Biochemist: A histidine on a helix, hugged by the nanobody's CDR3, marks this site on the DNA mismatch repair protein MutT from Actinomycetota.

The target is: MSRATRRVDYWRDPNAPKPTSRRTSASVFVLDKQGRLLLLRRVDNDLWTIPTGGVKKGETVSQAGVRECHEETGITVEAVGLVGVFSTPEHVIAYYHGDRLDEVRQPINICFRARMVGGVITPQASEASEVRWVDPRDLDHYPIHPALRARIDHGLNSRTPYFA

The starting nanobody is: EVQLVESGGGLVQPGGSLRLSCAASGFSNFEFYAIGWVRRAPGKGEELVAYIRPFNGKTWYADSVKGRFTISADISKNTAYLQMNSLRVEDTAVYYCARIGIGRLSLDTPDYWGQGTLVTVSS

The predicted pose of the binder on its target:
Amino acid sequence: MSRATRRVDYWRDPNAPKPTSRRTSASVFVLDKQGRLLLLRRVDNDLWTIPTGGVKKGETVSQAGVRECHEETGITVEAVGLVGVFSTPEHVIAYYHGDRLDEVRQPINICFRARMVGGVITPQASEASEVRWVDPRDLDHYPIHPALRARIDHGLNSRTPYFA
Amino acid sequence: EVQLVESGGGLVQPGGSLRLSCAASGFSNFEFYAIGWVRRAPGKGEELVAYIRPFNGKTWYADSVKGRFTISADISKNTAYLQMNSLRVEDTAVYYCARIGIGRLSLDTPDYWGQGTLVTVSS
């Protein structure tokens, strides 16, 4: 149950609120041996995405991505490449406590290509209501914000890292 | 919580038209979920009729209604519409607005439902 905290993503929206912060985050694009993608359903907005979280003191961004994946999903991964750096100001995230706007974040996300090396799906209930290995052919059935879908599509369709 | 309120049902002759509306409230991210209609005819099970994902306008239609029904959405009103043309007696059913979620056994699984609106097609 959310403590009245909710997240609203804006993508190419001239009515989006102006950013009050820029924050570095890491995400992991993970395929299993059958080519299925690791996705989770976020508690704070009820949308699906790849594992993602902030960078803590004393770790690299790739270490943050690996740690967040394990914490949120139970899956242990090894970063093996870069999907891209996703930092466009066209994507901002508003965080609310109740009806009060607390933060408008422009994310600076470093998305890693990663390989599963262990673990079993164990959703972290405070962050993810569900975790699944998803066949990429089924992605259109999942409600995924377009700003985050762009990261996934790049990981699926290109071997050259995106940067901006 | 989540509410889906449908309207626009009624009695119509074969070949006629009706427009159903579904106003959604109680959840954010309306534009990214699939919203549509499921119908239940007398003595029959549930049939997923059509849905739309409002953000990108992607639609899906059951074969039984392709070419006759058109689904659309107005994001600013959190409302979806089903234009039903060239209605046939076999279209007679209770039509339920639904949010189409992800089920354990099927990817297109309604997870929230309206109360239903009756559509009767008869001479």

Structural biologist: That is target H141, numbering each chain sequentially rather than by an antibody scheme. All structures and binding effects here are predictions, so experiments might disagree.

Biochemist: What does F32G do in the binder's CDR1?

Structural biologist: It is computed to be strongly unfavorable. The F32 ring rests against target L47, H145 and P146, a largely nonpolar patch. Glycine has no side chain to cover it, and no reliable binding arrangement emerges. The starting design remains the current lead.

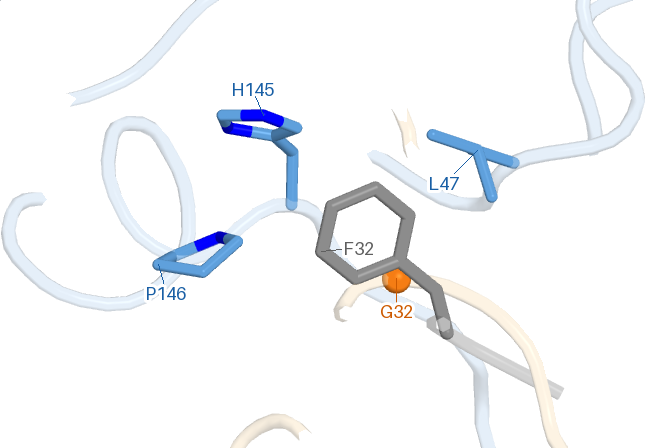
F32G beside target L47, H145 and P146, with the old side chain gray, the new orange and target residues blue. These views use one predicted model apiece and draw its polar contacts as dashes; the description keeps to bonds found in a majority of the models.

Biochemist: And L107V, in CDR3?

Structural biologist: It scores far below the current lead. Leucine lies against target D138, H141 and Y142, whereas the valine candidate cannot be placed with confidence. Valine is also hydrophobic, but may be too short to reach.

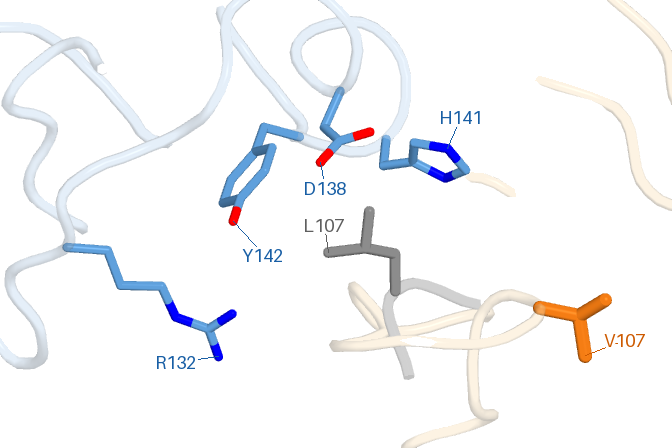
L107V laid onto the earlier pose, near target R132, D138, H141 and Y142.

Biochemist: How does F32S fare?

Structural biologist: It comes out far behind in the prediction, with no dependable pose. A small, polar serine probably cannot replace the ring against target L47, H145 and P146.

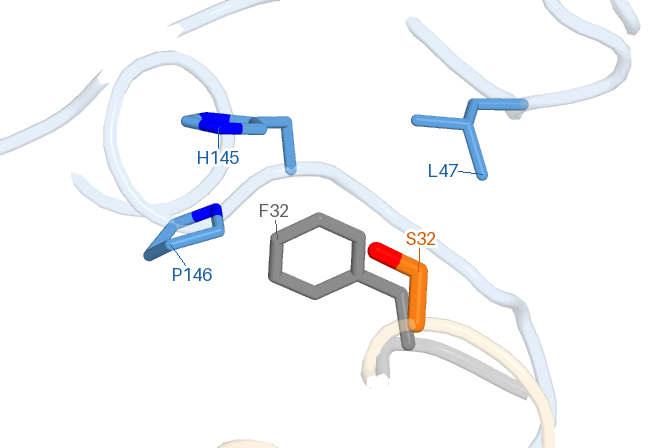
F32S laid onto the earlier pose, near target L47, H145 and P146.

Biochemist: What about Y33F, next door?

Structural biologist: It is predicted to be highly beneficial and becomes the current lead. The ring still meets target D46, L47 and P143, but the hydrogen bonds to D46's side chain and backbone go, as does binder N29's bond to the target N45 backbone. Burying a hydroxyl means stripping away its water, and perhaps tyrosine's bonds do not repay that cost.

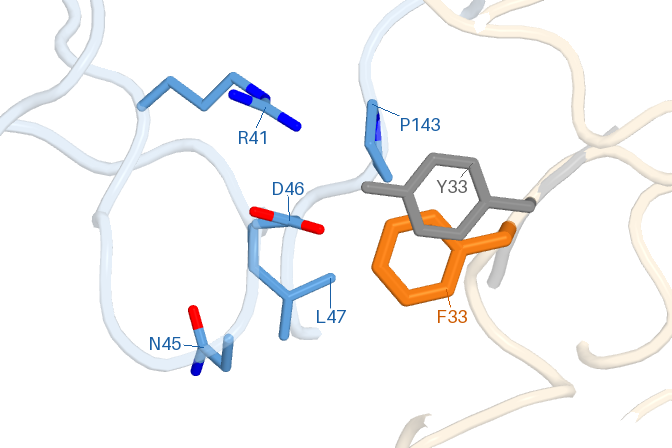
Y33F among target R41, N45, D46, L47 and P143.

Biochemist: What happens with G103N in CDR3?

Structural biologist: It underperforms in silico. The backbone hydrogen bond to target R132 survives, but binder I102 loses contact with target H141. The added side chain may nudge the loop out of position.

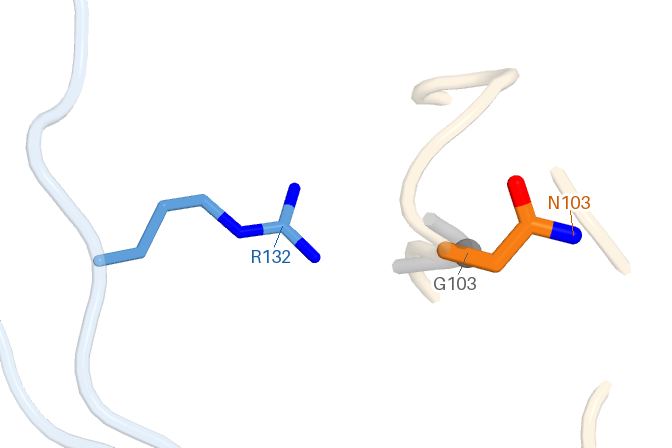
G103N beside target R132.

Biochemist: And R53H, in CDR2?

Structural biologist: That is predicted to be strongly deleterious. In the current lead, arginine hydrogen-bonds to the backbone of target D140 and H141. With histidine the pose is uncertain, plausibly because the shorter side chain cannot span that gap.

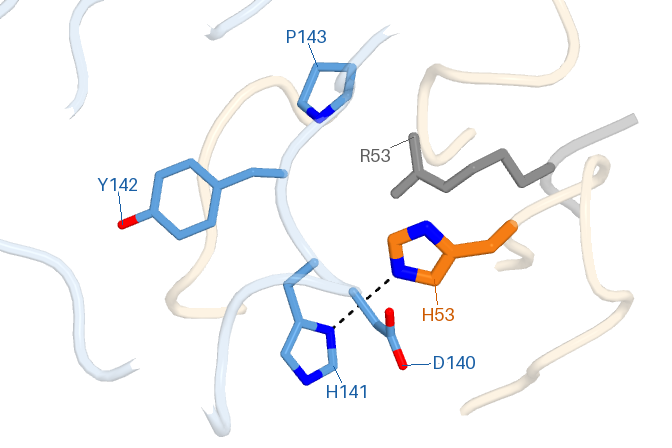
R53H near target D140, H141, Y142 and P143.

Biochemist: How does F33R compare?

Structural biologist: It scores far below the current lead. Arginine forms a salt bridge with target D46 and bonds to the N45 and D46 backbone, while binder N29 and I102 also gain hydrogen bonds. However, it gives up the packing against target L47 and P143 and brings positive charge near target R41, which likely outweighs those gains.

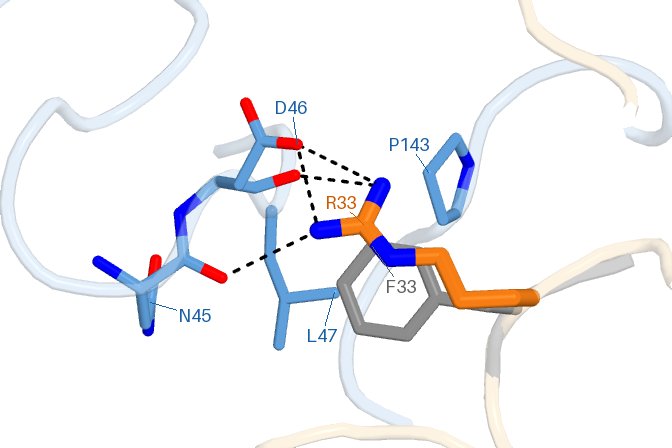
F33R among target N45, D46, L47 and P143.

Biochemist: What about N29M with F32I, both in CDR1?

Structural biologist: The pair is computed to be very unfavorable. In the current lead, N29 bonds to the target D9 backbone and F32 covers the patch around target L47. This candidate has no trustworthy pose, and the effects of its substitutions cannot be separated.

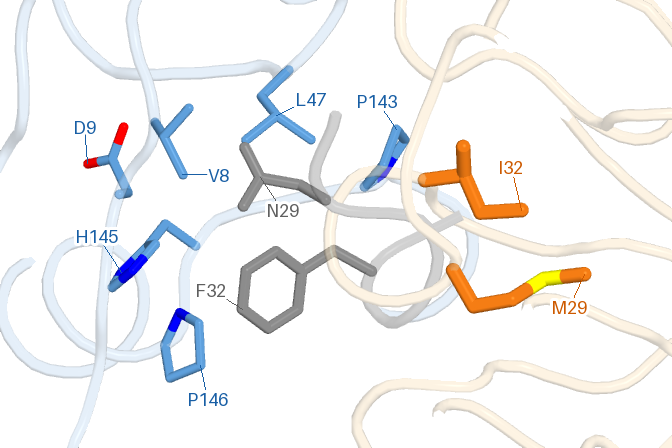
N29M and F32I laid onto the earlier pose, near target D9, L47, H145 and P146.

Biochemist: And F32N alone?

Structural biologist: It underperforms badly in silico and cannot be placed reliably. As with glycine and serine, this suggests that target L47, H145 and P146 need a broad nonpolar partner.

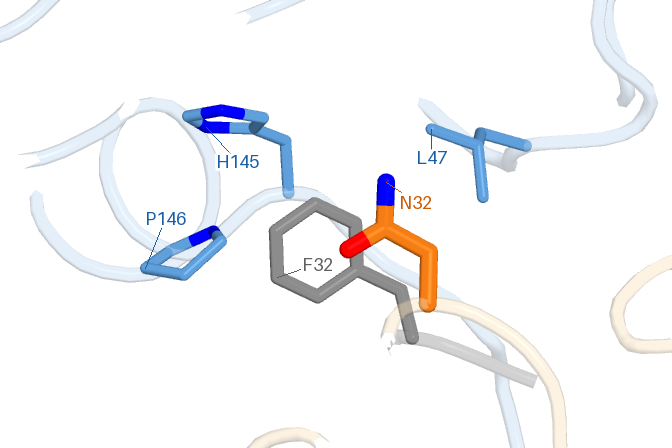
F32N laid onto the earlier pose, near target L47, H145 and P146.

Biochemist: What do G103W and D108W do together in CDR3?

Structural biologist: They come out far behind in the prediction. W103 trades the bond to target R132 for one to the D140 backbone and lies against H141, Y142 and P143. Binder W108 loses aspartate's bond to target H141 and finds no stable partner. Salt bridges appear elsewhere, but binder F32, R53 and I102 each lose contacts, so the added bulk seems to shift the interface.

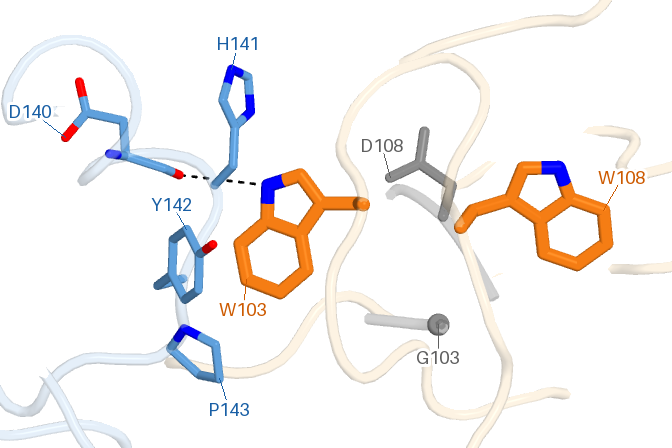
G103W and D108W near target D140, H141, Y142 and P143, with the old binder laid onto the new pose.

Biochemist: And I102P with S106G, in the same loop?

Structural biologist: This candidate outperforms in silico and becomes the current lead, retaining Y33F. Proline keeps isoleucine's contact with target Y142, exchanges H141 for W48, and adds a backbone hydrogen bond to R132. Binder D111 gains a salt bridge to target R41. Neither serine nor glycine at 106 steadily touches the target, but proline restricts a backbone and glycine frees it, so either could help by reshaping the loop.

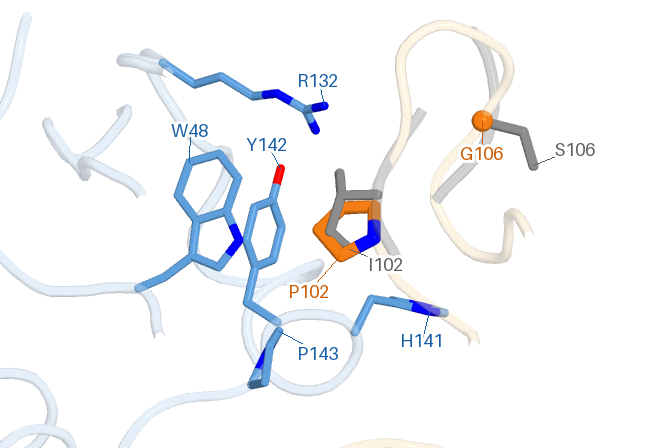
I102P and S106G with target W48, R132, H141, Y142 and P143.

Biochemist: What of K58L in CDR2, combined with P102Y?

Structural biologist: It is predicted to be severely deleterious, and no convincing pose results. Leucine cannot make lysine's salt bridge to target D140, and tyrosine may not fit where proline meets target W48 and Y142. Either could be responsible.

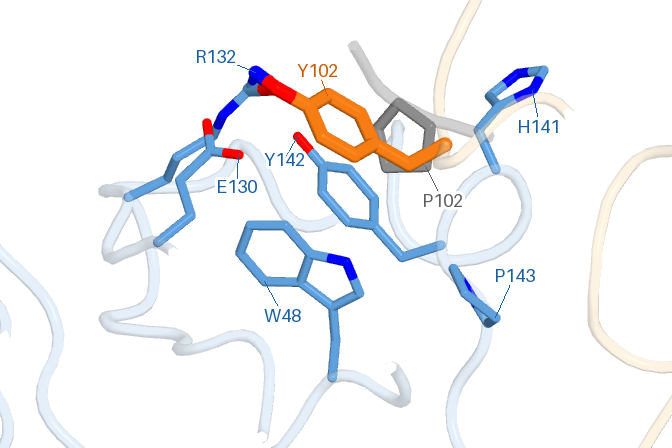
P102Y near target W48, R132, H141 and Y142.

Biochemist: How about S28P in CDR1 with F55Y in CDR2?

Structural biologist: Together they are predicted to be neutral, so the current lead stays. Binder position 28 goes from grazing target V8 to grazing N45, and either ring at 55 rests on target P146.

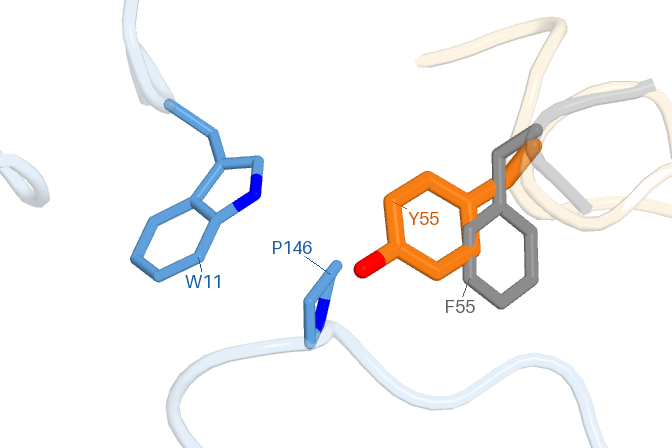
F55Y near target W11 and P146.

Biochemist: What does D111Y do in CDR3?

Structural biologist: It scores far below the current lead. Tyrosine leans on target R41 and hydrogen-bonds to E130, but the salt bridge is gone. Despite new contacts elsewhere in the loop, binder G103 releases target R132, and binder L107 leaves target D138 and H141. Both the lost charge and the rearrangement may contribute.

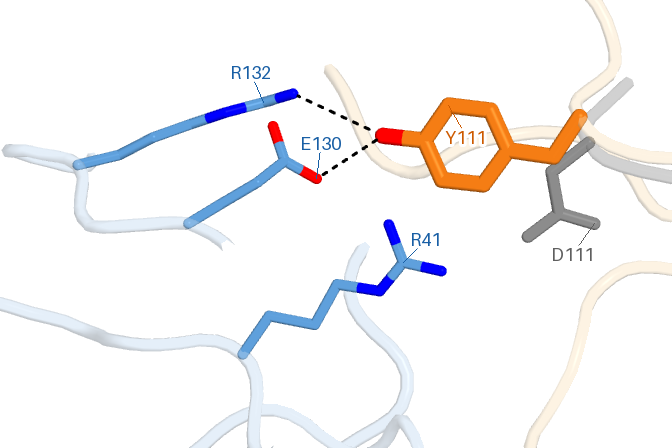
D111Y beside target R41, E130 and R132.

Biochemist: And S28P paired with D111E?

Structural biologist: That pair comes out behind in the prediction. Proline settles against target N45 where serine only brushes V8, and glutamate keeps the salt bridge to target R41. These contacts do not explain the decline.

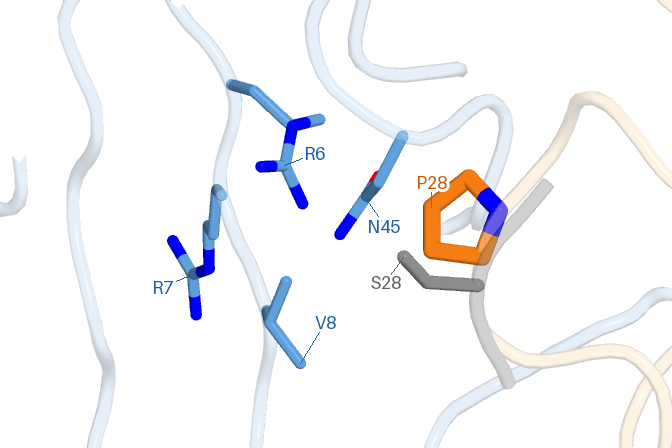
S28P near target R6, R7, V8 and N45.

Biochemist: What does F55Y do by itself?

Structural biologist: It scores about level with the current lead and is not kept. The ring still covers target P146, and the hydroxyl apparently adds little.

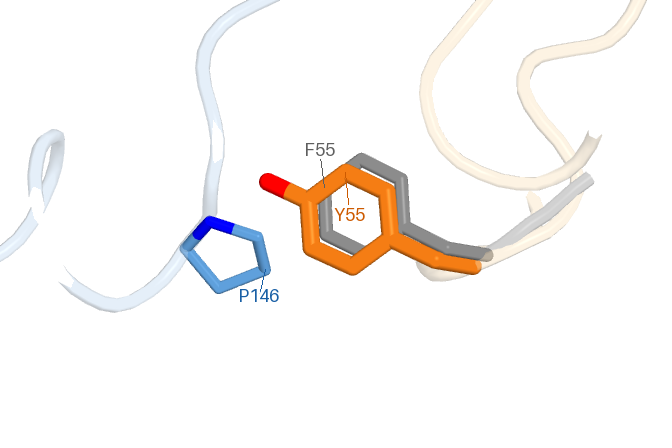
F55Y beside target P146.

Biochemist: And D111E by itself?

Structural biologist: It is predicted to be neutral, so aspartate stays. Either acid pairs with target R41, suggesting that charge matters more than length. The earlier pair's decline therefore seems to involve S28P, perhaps only in that combination, since S28P with F55Y is neutral.

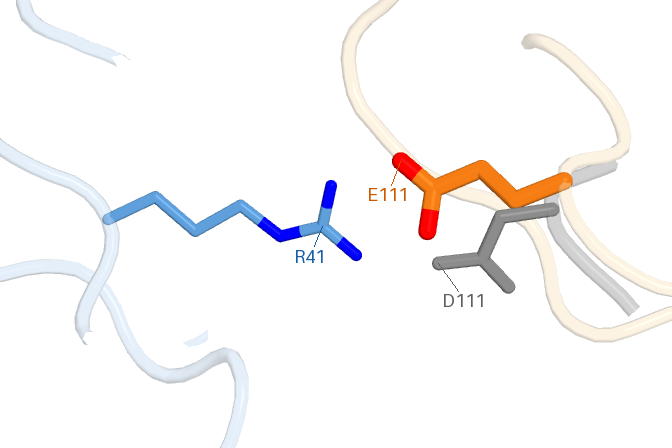
D111E beside target R41.

Biochemist: How do G101L and L107N fare in CDR3?

Structural biologist: They are computed to be strongly unfavorable. L101 reaches target P143 where glycine only skims H141, and binder P102 moves from target W48 to H141. Binder N107 holds none of leucine's contacts with target D138, H141 and Y142. That loss is a plausible cause given L107V, though G101L may contribute.

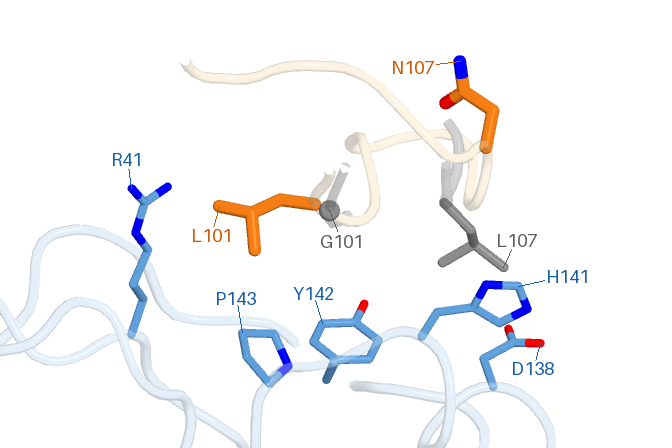
G101L and L107N near target D138, H141, Y142 and P143.

Biochemist: Which candidate is best overall?

Structural biologist: The one carrying Y33F, I102P and S106G, which scores far above the start and has a confidently predicted interface.

Its sequence is: EVQLVESGGGLVQPGGSLRLSCAASGFSNFEFFAIGWVRRAPGKGEELVAYIRPFNGKTWYADSVKGRFTISADISKNTAYLQMNSLRVEDTAVYYCARIGPGRLGLDTPDYWGQGTLVTVSS

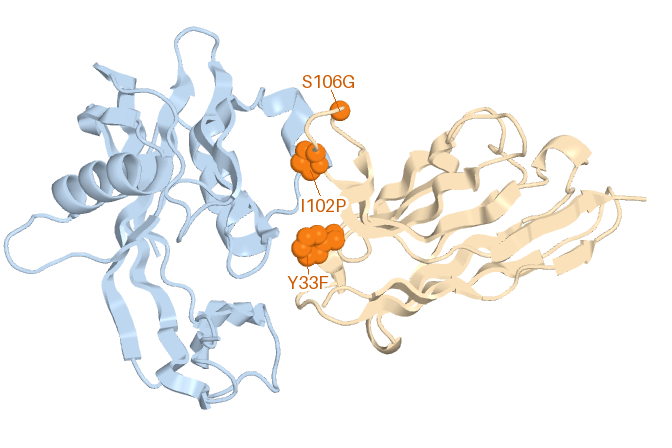
The final complex, with the target pale blue, the binder pale orange and side chains that differ from the start as orange spheres.

Biochemist: So what does this target want from a binder?

Structural biologist: The predictions favor phenylalanines at binder positions 32 and 33, covering target L47, P143, H145 and P146. In CDR2, they favor arginine at 53 to reach the target D140 backbone, and accept phenylalanine or tyrosine at 55. Binder K58 pairs with target D140, though its contribution is not isolated.

In CDR3, they favor P102 together with G106, placing the proline against target W48 and Y142. They also favor glycine at 103 beside target R132, leucine at 107 against target D138, H141 and Y142, and an acid at 111 facing target R41.

They disfavor small or polar residues at binder position 32, a hydroxyl or positive charge at 33, a shorter side chain at 53 or 107, and bulky aromatics added to CDR3. Extra polar contacts do not appear to compensate for lost packing.